Student: A phenylalanine sits in a loop of our target, protein-L-isoaspartate O-methyltransferase, where a nanobody is modelled to bind. What surrounds it?

The target sequence is MNEPLFASMQQHMISDIEAHTGMCVDFIGKSTLDPRVMQVMAEIPRHEFVPVEFQDYAYADTPLPIGYNKTISQPFIVALMTDLLALNATDKVLEIGTGLGYQAAVLAKLSAKVYTVDIIEELSEQAQRRFGQLGYRNIETRISDGYFGWPEIAPFDKIIVTRCAKTHRRGKRFRG

The starting nanobody is EVQLVESGGGLVQAGGSLRLSCVASGIEVEFGLLAWYRQPPGNERDWVATIFTGSINYADSVKGRFTVSRDNAKNTLYLQMNSLEPEDTATYYCWDLLNKIWGQGTLVTVSS

Predicted structure:
């Protein structure tokens, strides 16, 4: 896939998010999302945050698999949750559930500092490398059970949790 | 797995108050993207309110009368309904958007 095609697909993703927002006025109480959020959604290269086999689908308004029984969230959901956080440029933000880093990258463009935690080591390490390669300087990563947050840095101005609970303790499942 | 269980519905006179509860398991209400909906008899579900972190949004029809709150220690979302009117009669549901899970609903009947 070449870059002009990605740019076109990203423009379509923005239009899809706007259309979805307009159809959800009765859920979110507004017909448009924060323009700052929408501009960031138009700028962040989502295709860099998905596995290579899914890059052709990166800008479809759908969740995509990222391995480890996890997904990257649907673009509309990312935009909506970011809007509802009501970020200030001075905010210190905690994200629980780094994944491959897309949500954290969006948050980082709208806040002073992002701290992001994932229990899955491989996802956190990939995200950290990606943040470095893409030039983010205001994102910190940690491999940890997100239940405990990040107490050394607390309090945070905003907190977002994107993980779905499957088990409460991974080791306990094996006994089974 | 995520489960949501509503309670607190019942029969109330117009002008009265009720508080509904939505007890969650499998998620933490403090960080959930959660909503209250209601379904009047014979009608589609209508949005009532959405809560995410410190952001709470209400439908115009309930602003000033209904208040959403949380008790994180009990992992419970509340809907305080004041100044109830007969058109508030509905089955009330809580909804977890991220996990796409509805509760079973609790019936509120407001008599005139």
């Amino acid at each position: 896939m070449n870059e002009p095609l990605f740019a076109s697909m990203q423009q379509h993703m923005i239009s899809d998010i706007e259309a979805h927002t307009g159809m959800c006025v009765d859920f979110i109480g507004k017909s448009t999302l924060d323009p700052r959020v929408m501009q960031v959604m138009a700028e962040i290269p989502r295709h860099e945050f998905v596995p290579v086999e899914f890059q052709d689908y990166a800008y479809a308004d759908t969740p995509l698999p990222i391995g480890y029984n996890k997904t990257i969230s649907q673009p509309f959901i990312v935009a909506l949750m970011t809007d509802l956080l009501a970020l200030n440029a001075t905010d210190k933000v905690l994200e629980i559930g780094t994944g491959l880093g897309y949500q954290a990258a969006v948050l980082a463009k709208l806040s002073a500092k992002v701290y992001t935690v994932d229990i899955i080591e491989e996802l956190s390490e990939q995200a950290q490398r990606r943040f470095g390669q893409l030039g983010y300087r205001n994102i910190e990563t940690r491999i940890s059970d997100g239940y405990f947050g990040w107490p050394e840095i607390a309090p945070f101005d905003k907190i977002i949790v994107t993980r779905c609970a499957k088990t409460h303790r991974r080791g306990k499942r094996f006994r089974g | 797995e995520v489960q949501l269980v509503e309670s607190g519905g019942g029969l109330v006179q117009a002008g009265g108050s009720l508080r509904l509860s939505c007890v969650a398991s499998g998620i933490e209400v403090e960080f959930g993207l959660l909503a209250w909906y209601r379904q009047p008899p014979g009608n589609e579900r209508d949005w009532v309110a959405t809560i995410f972190t410190g952001s709470i949004n209400y439908a115009d029809s309930v602003k000033g009368r209904f208040t959403v709150s949380r008790d994180n220690a009990k992992n419970t979302l509340y809907l305080q309904m004041n100044s109830l009117e007969p058109e508030d009669t509905a089955t009330y549901y809580c909804w977890d958007l991220l996990n796409k899970i509805w509760g079973q609903g609790t019936l509120v009947t407001v008599s005139s």

Tutor: That is target F27, met by binder Y37, W47, T50 and L97. Binder F31, F52, T53 and L98 cover hydrophobic helix and strand residues. Numbering runs sequentially along each chain, without an antibody scheme. All structures and outcomes here are computed predictions, so experiments might show something different.

Student: Is the T53M variant an improvement over the starting nanobody?

Tutor: No, it's predicted to be a large step backward. T53 in CDR2 rests against target L85, and with methionine there, no reliable binding pose emerges. The longer side chain may not fit.

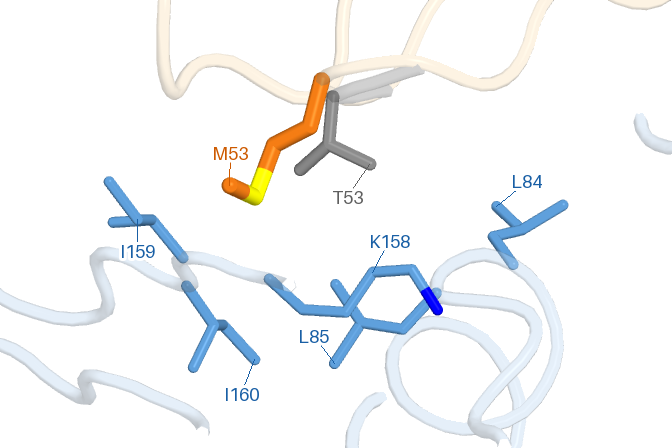
T53M overlaid on the earlier pose, with the old side chain gray, the new one orange, and target L84, L85, I159 and I160 blue. Only one of the repeated predictions is pictured each time, with dashes for its possible hydrogen bonds; the text follows the consensus of the predictions, so the two can differ.

Student: What is the expected affinity change for N57I?

Tutor: An increase. The CDR2 asparagine only grazes target I28 and L84, whereas isoleucine settles against I28, plausibly a better hydrophobic match. This variant becomes the parent sequence, the best so far and the base for further edits.

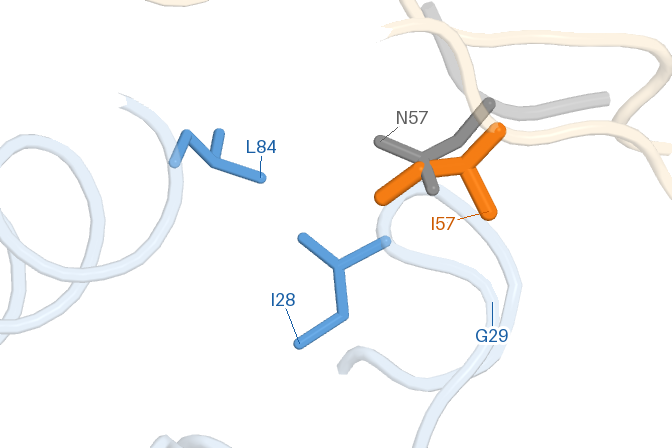
N57I with target I28, G29 and L84.

Student: Suppose G26L and E28Q were introduced. What would happen to binding?

Tutor: Probably little change at all. In CDR1, G26 skims target C164 and E28 skims target F174. The leucine now meets target R170, while the glutamine lies against R173 and F174 and hydrogen-bonds to the F174 backbone. These added contacts bring no evident benefit, so the parent sequence stays.

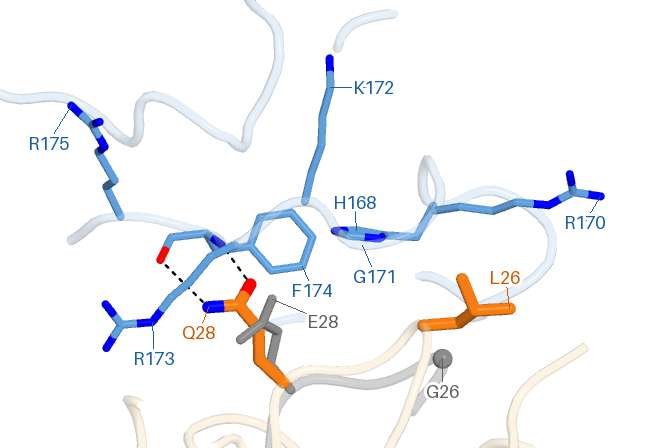
G26L and E28Q with target R170, R173 and F174.

Student: Is binding enhanced by G26A with E28K?

Tutor: No, it's predicted to be diminished. Both positions lose their light contacts, and the pose shifts. Lysine may be unwelcome near the target's positively charged K172 and R173, though its effect can't be separated from the alanine's.

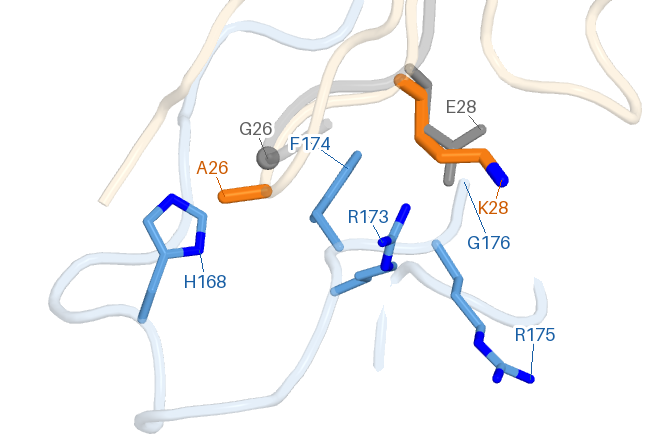
G26A and E28K with target R173, F174 and R175.

Student: Would you expect N99D to loosen the binder's hold?

Tutor: No, the modelled hold tightens. N99 in CDR3 has no stable partner, while aspartate just reaches target R163, suggesting a charge attraction. The pose also shifts, bringing binder E28 against target F174 and the K172 backbone, and binder L33 against target F27. N99D joins the parent sequence.

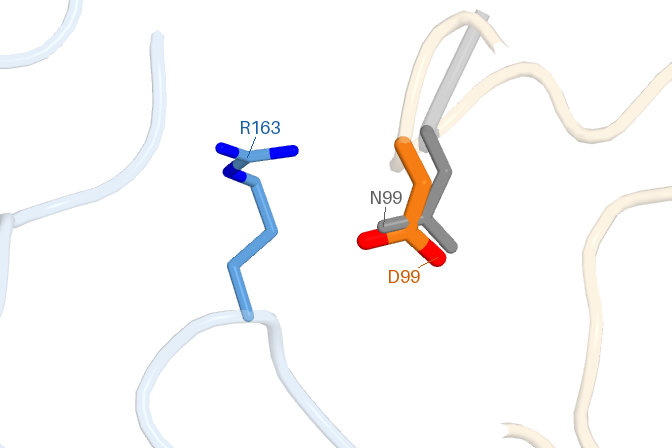
N99D with target R163.

Student: Is F31L with L98P an improvement over the parent sequence?

Tutor: No, it's a big predicted step backward. Leucine at 31 keeps target I159 and V161 but loses F174. Proline at 98 gives up leucine's packing against target M81 and its backbone hydrogen bond to R163. Shorter reach at 31 or a constrained CDR3 backbone could each be responsible.

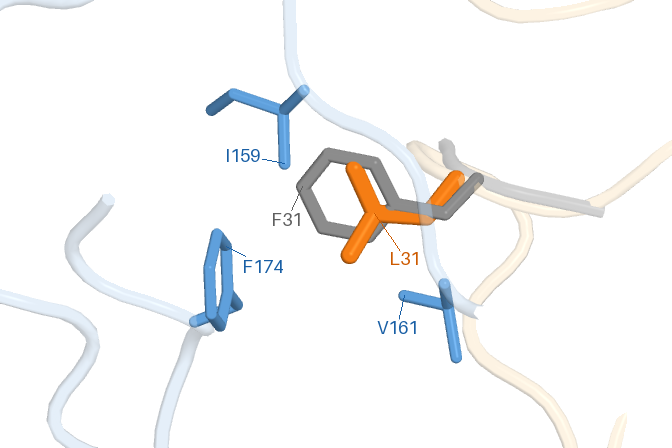
F31L with target I159, V161 and F174.

Student: What affinity change is expected for L33F?

Tutor: A large decrease. L33 in CDR1 leans on target F27, and phenylalanine adds L80, M81 and L84. However, binder W95 loses target F27, and binder E28 loses its K172 hydrogen bond and F174 packing. The bulky ring seems to win contacts at the expense of the wider interface.

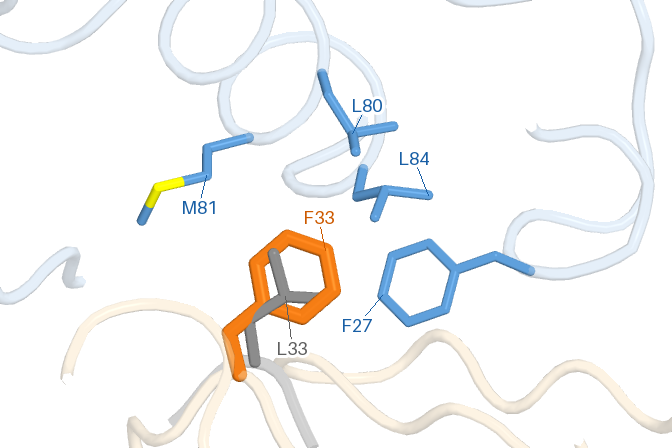
L33F with target F27, L80, M81 and L84.

Student: Suppose E28T and T50V went in together. What would happen?

Tutor: Binding would probably weaken sharply. E28 lies along target G171 to F174, and T50 in CDR2 hydrogen-bonds to the target F27 backbone. The variant has no dependable pose. Valine resembles threonine in shape but lacks its hydroxyl, a possible cause, although either edit could contribute.

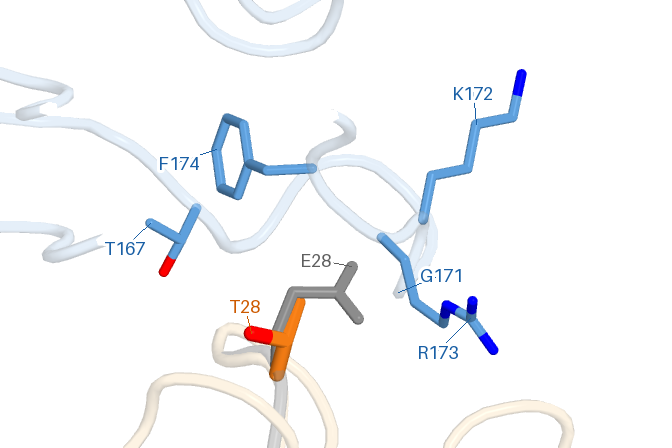
E28T overlaid on the earlier pose, with target G171, K172, R173 and F174.

Student: Is binding enhanced by T50D?

Tutor: No, it's greatly diminished in the prediction. Threonine both touches target F27 and bonds to its backbone, while the aspartate variant cannot be placed with confidence. Burying a negative charge beside that ring is probably costly.

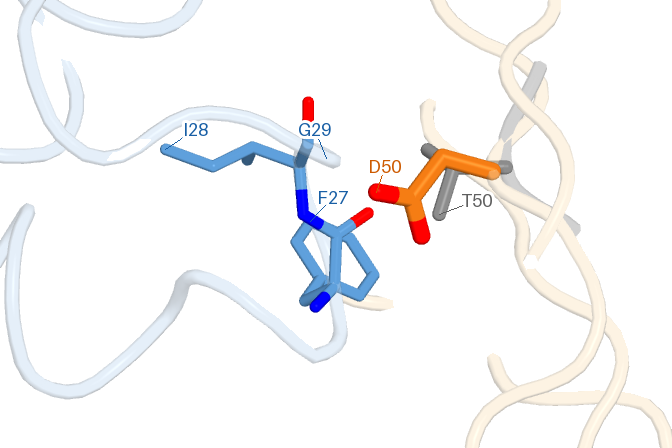
T50D overlaid on the earlier pose, with target F27, I28 and G29.

Student: Would you expect L33P to loosen the hold?

Tutor: Yes, it likely loosens a great deal. Leucine's contact with target F27 gives way to no trustworthy pose at all. Proline offers less reach and no backbone NH, so it may disturb the binder's own structure too.

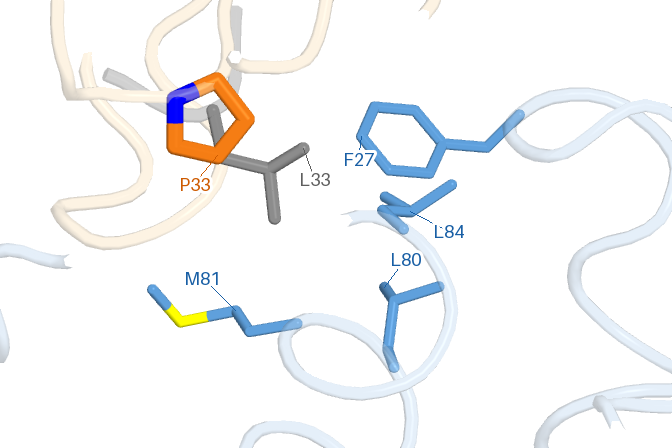
L33P overlaid on the earlier pose, with target F27, L80, M81 and L84.

Student: Does G26L with L98T improve on the parent sequence?

Tutor: No, predicted binding takes a long step backward. Position 26 loses faint contacts with target T167 and H168. Threonine at 98 merely brushes target M81 and R163, where leucine provides packing and a backbone hydrogen bond. Since G26L is tolerated alongside E28Q, L98T is the likelier cause, though it isn't isolated.

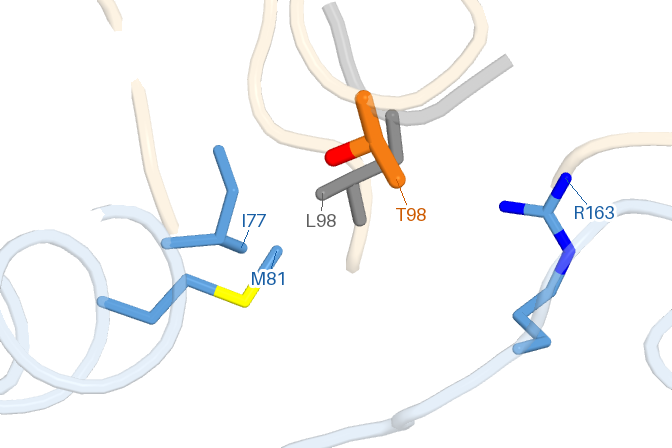
L98T with target I77, M81 and R163.

Student: What is the expected affinity change for T53I?

Tutor: A decrease. In the parent sequence, T53 sits lightly against target L84, L85 and I159. Isoleucine presses on L85, but binder E28 loses its bond to target K172 and its packing with F174. As with methionine, extra bulk here may unsettle the fit.

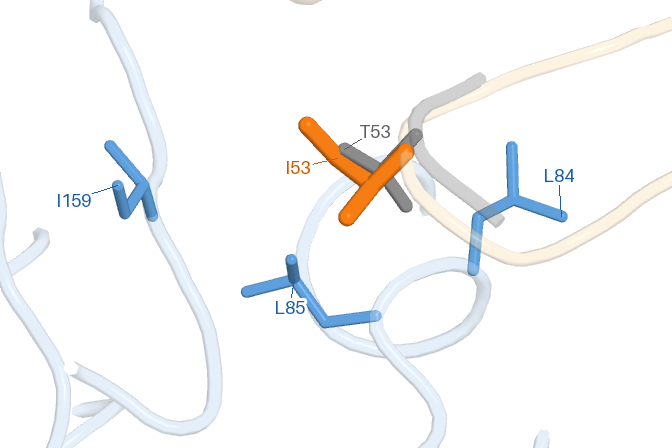
T53I with target L84, L85 and I159.

Student: If S55L were introduced, what would happen to binding?

Tutor: It would probably weaken severely. S55 in CDR2 hydrogen-bonds to the backbone of target L84, and leucine substitutes nonpolar contact with that residue. Binder I57 also loses target I28, and binder E28 loses contacts with K172 and F174. The small polar residue may help keep CDR2 aligned.

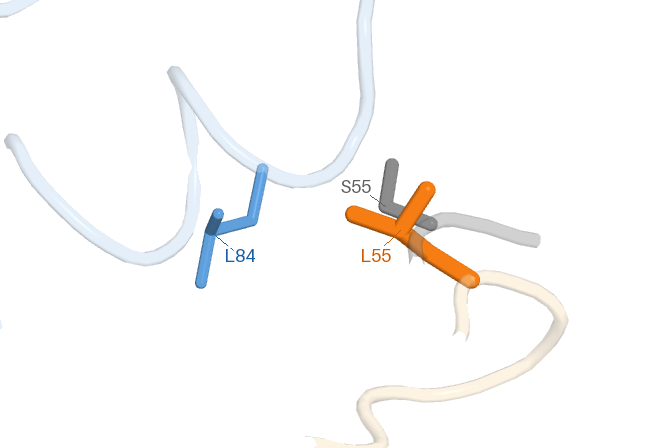
S55L with target L84.

Student: Is binding enhanced by G32A with L97F?

Tutor: Yes, it's predicted to be enhanced. L97 in CDR3 meets target F27, while phenylalanine spans F27, I77 and L80, apparently filling hydrophobic space between loop and helix. Position 32 has no lasting target contact before or after, but alanine could influence CDR1's shape, so neither edit gets sole credit. Both enter the parent sequence.

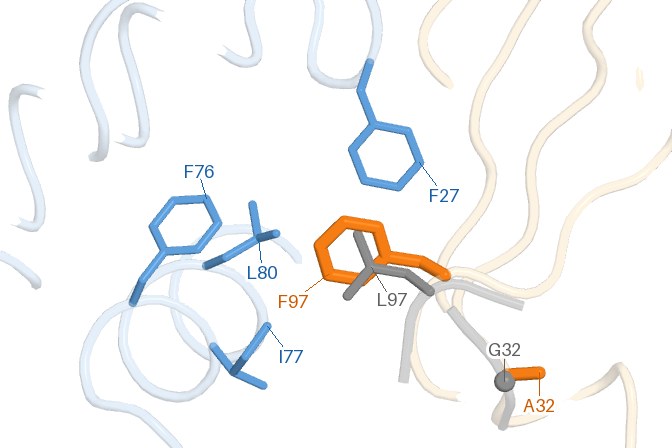
G32A and L97F with target F27, F76, I77 and L80.

Student: Would you expect G26N with F97T to loosen the hold?

Tutor: Yes, the computed hold loosens. Threonine keeps target F27 but loses I77 and L80, and asparagine drops glycine's slight contacts with target R170 and G171. Binder Y37 also loses its hydrogen bond to target D26. This fits a preference for a large ring at 97, without isolating it.

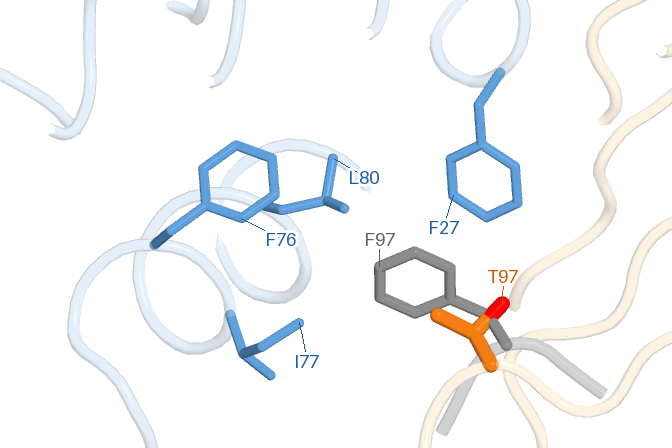
F97T with target F27, F76, I77 and L80.

Student: Is D99T an improvement over the parent sequence?

Tutor: No, it's a major step backward in predicted binding. By now D99 forms a salt bridge with target R163, whereas threonine finds no steady partner. Binder E28 gains a salt bridge to target R173, which apparently cannot compensate.

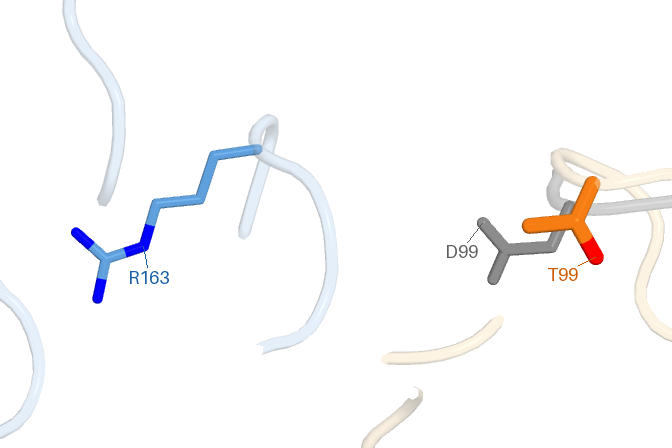
D99T with target R163.

Student: What affinity change would you expect for E28D?

Tutor: None to speak of. Glutamate lies against target K172, R173 and F174, bonding to the backbone of the latter two, while aspartate only grazes H168 and F174. The contacts don't explain why so little changes. The parent sequence keeps E28.

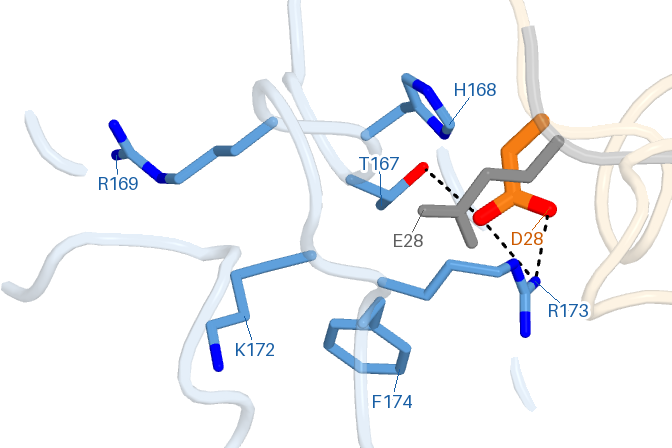
E28D with target H168, K172, R173 and F174.

Student: Is binding enhanced by D99L?

Tutor: No, it's expected to be diminished. Leucine makes no stable contact in place of the salt bridge to target R163. The pose shifts, and binder Y37 loses its bond to target D26. With asparagine, threonine and leucine all trailing aspartate, the negative charge probably matters.

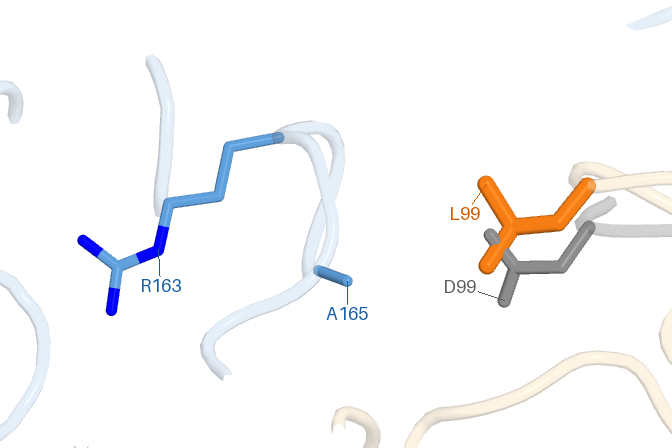
D99L with target R163 and A165.

Student: Which design comes out best overall?

Tutor: The one carrying G32A, N57I, L97F and N99D. It is predicted to bind far better than the start, with a confidently modelled interface.

Its sequence is EVQLVESGGGLVQAGGSLRLSCVASGIEVEFALLAWYRQPPGNERDWVATIFTGSIIYADSVKGRFTVSRDNAKNTLYLQMNSLEPEDTATYYCWDFLDKIWGQGTLVTVSS

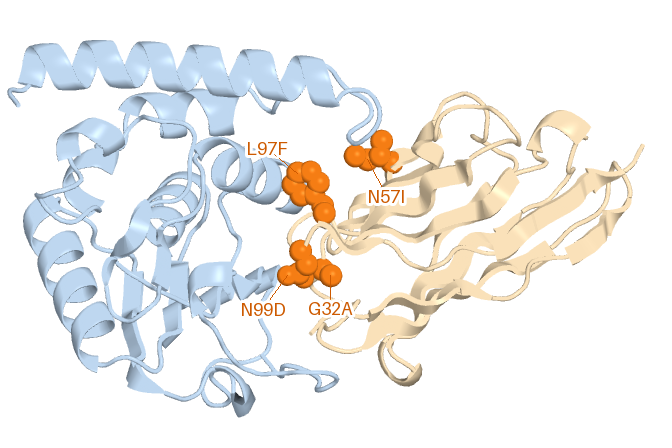
The final complex, with the target pale blue, the binder pale orange and side chains that differ from the start as orange spheres.

Student: So what does this target want from a binder?

Tutor: The predictions favor enclosing target F27 with binder L33, A35, Y37, W47, W95 and F97, while W47 and T50 hydrogen-bond to its backbone. Hydrophobic side chains cover the nearby surface: isoleucine at 57 meets target I28, an aromatic ring at 97 reaches I77 and L80, and leucine at 98 lies against I77 and M81. Binder F52 covers target M81, L84, L85 and I160, and binder F31 covers I159, V161 and F174.

They also favor small hydroxyl-bearing residues at binder positions 50, 53 and 55, and a negative charge at 99 facing target R163. Position 28 appears more forgiving, accepting aspartate or, alongside G26L, glutamine.

They disfavor extra bulk at 33, 53 and 55, proline at 33, aspartate at 50 and a neutral residue at 99. Paired edits also cast doubt on lysine at 28 and on replacing F31, F97 or L98. A larger side chain that gains local contacts can still lower predicted affinity when contacts elsewhere are lost.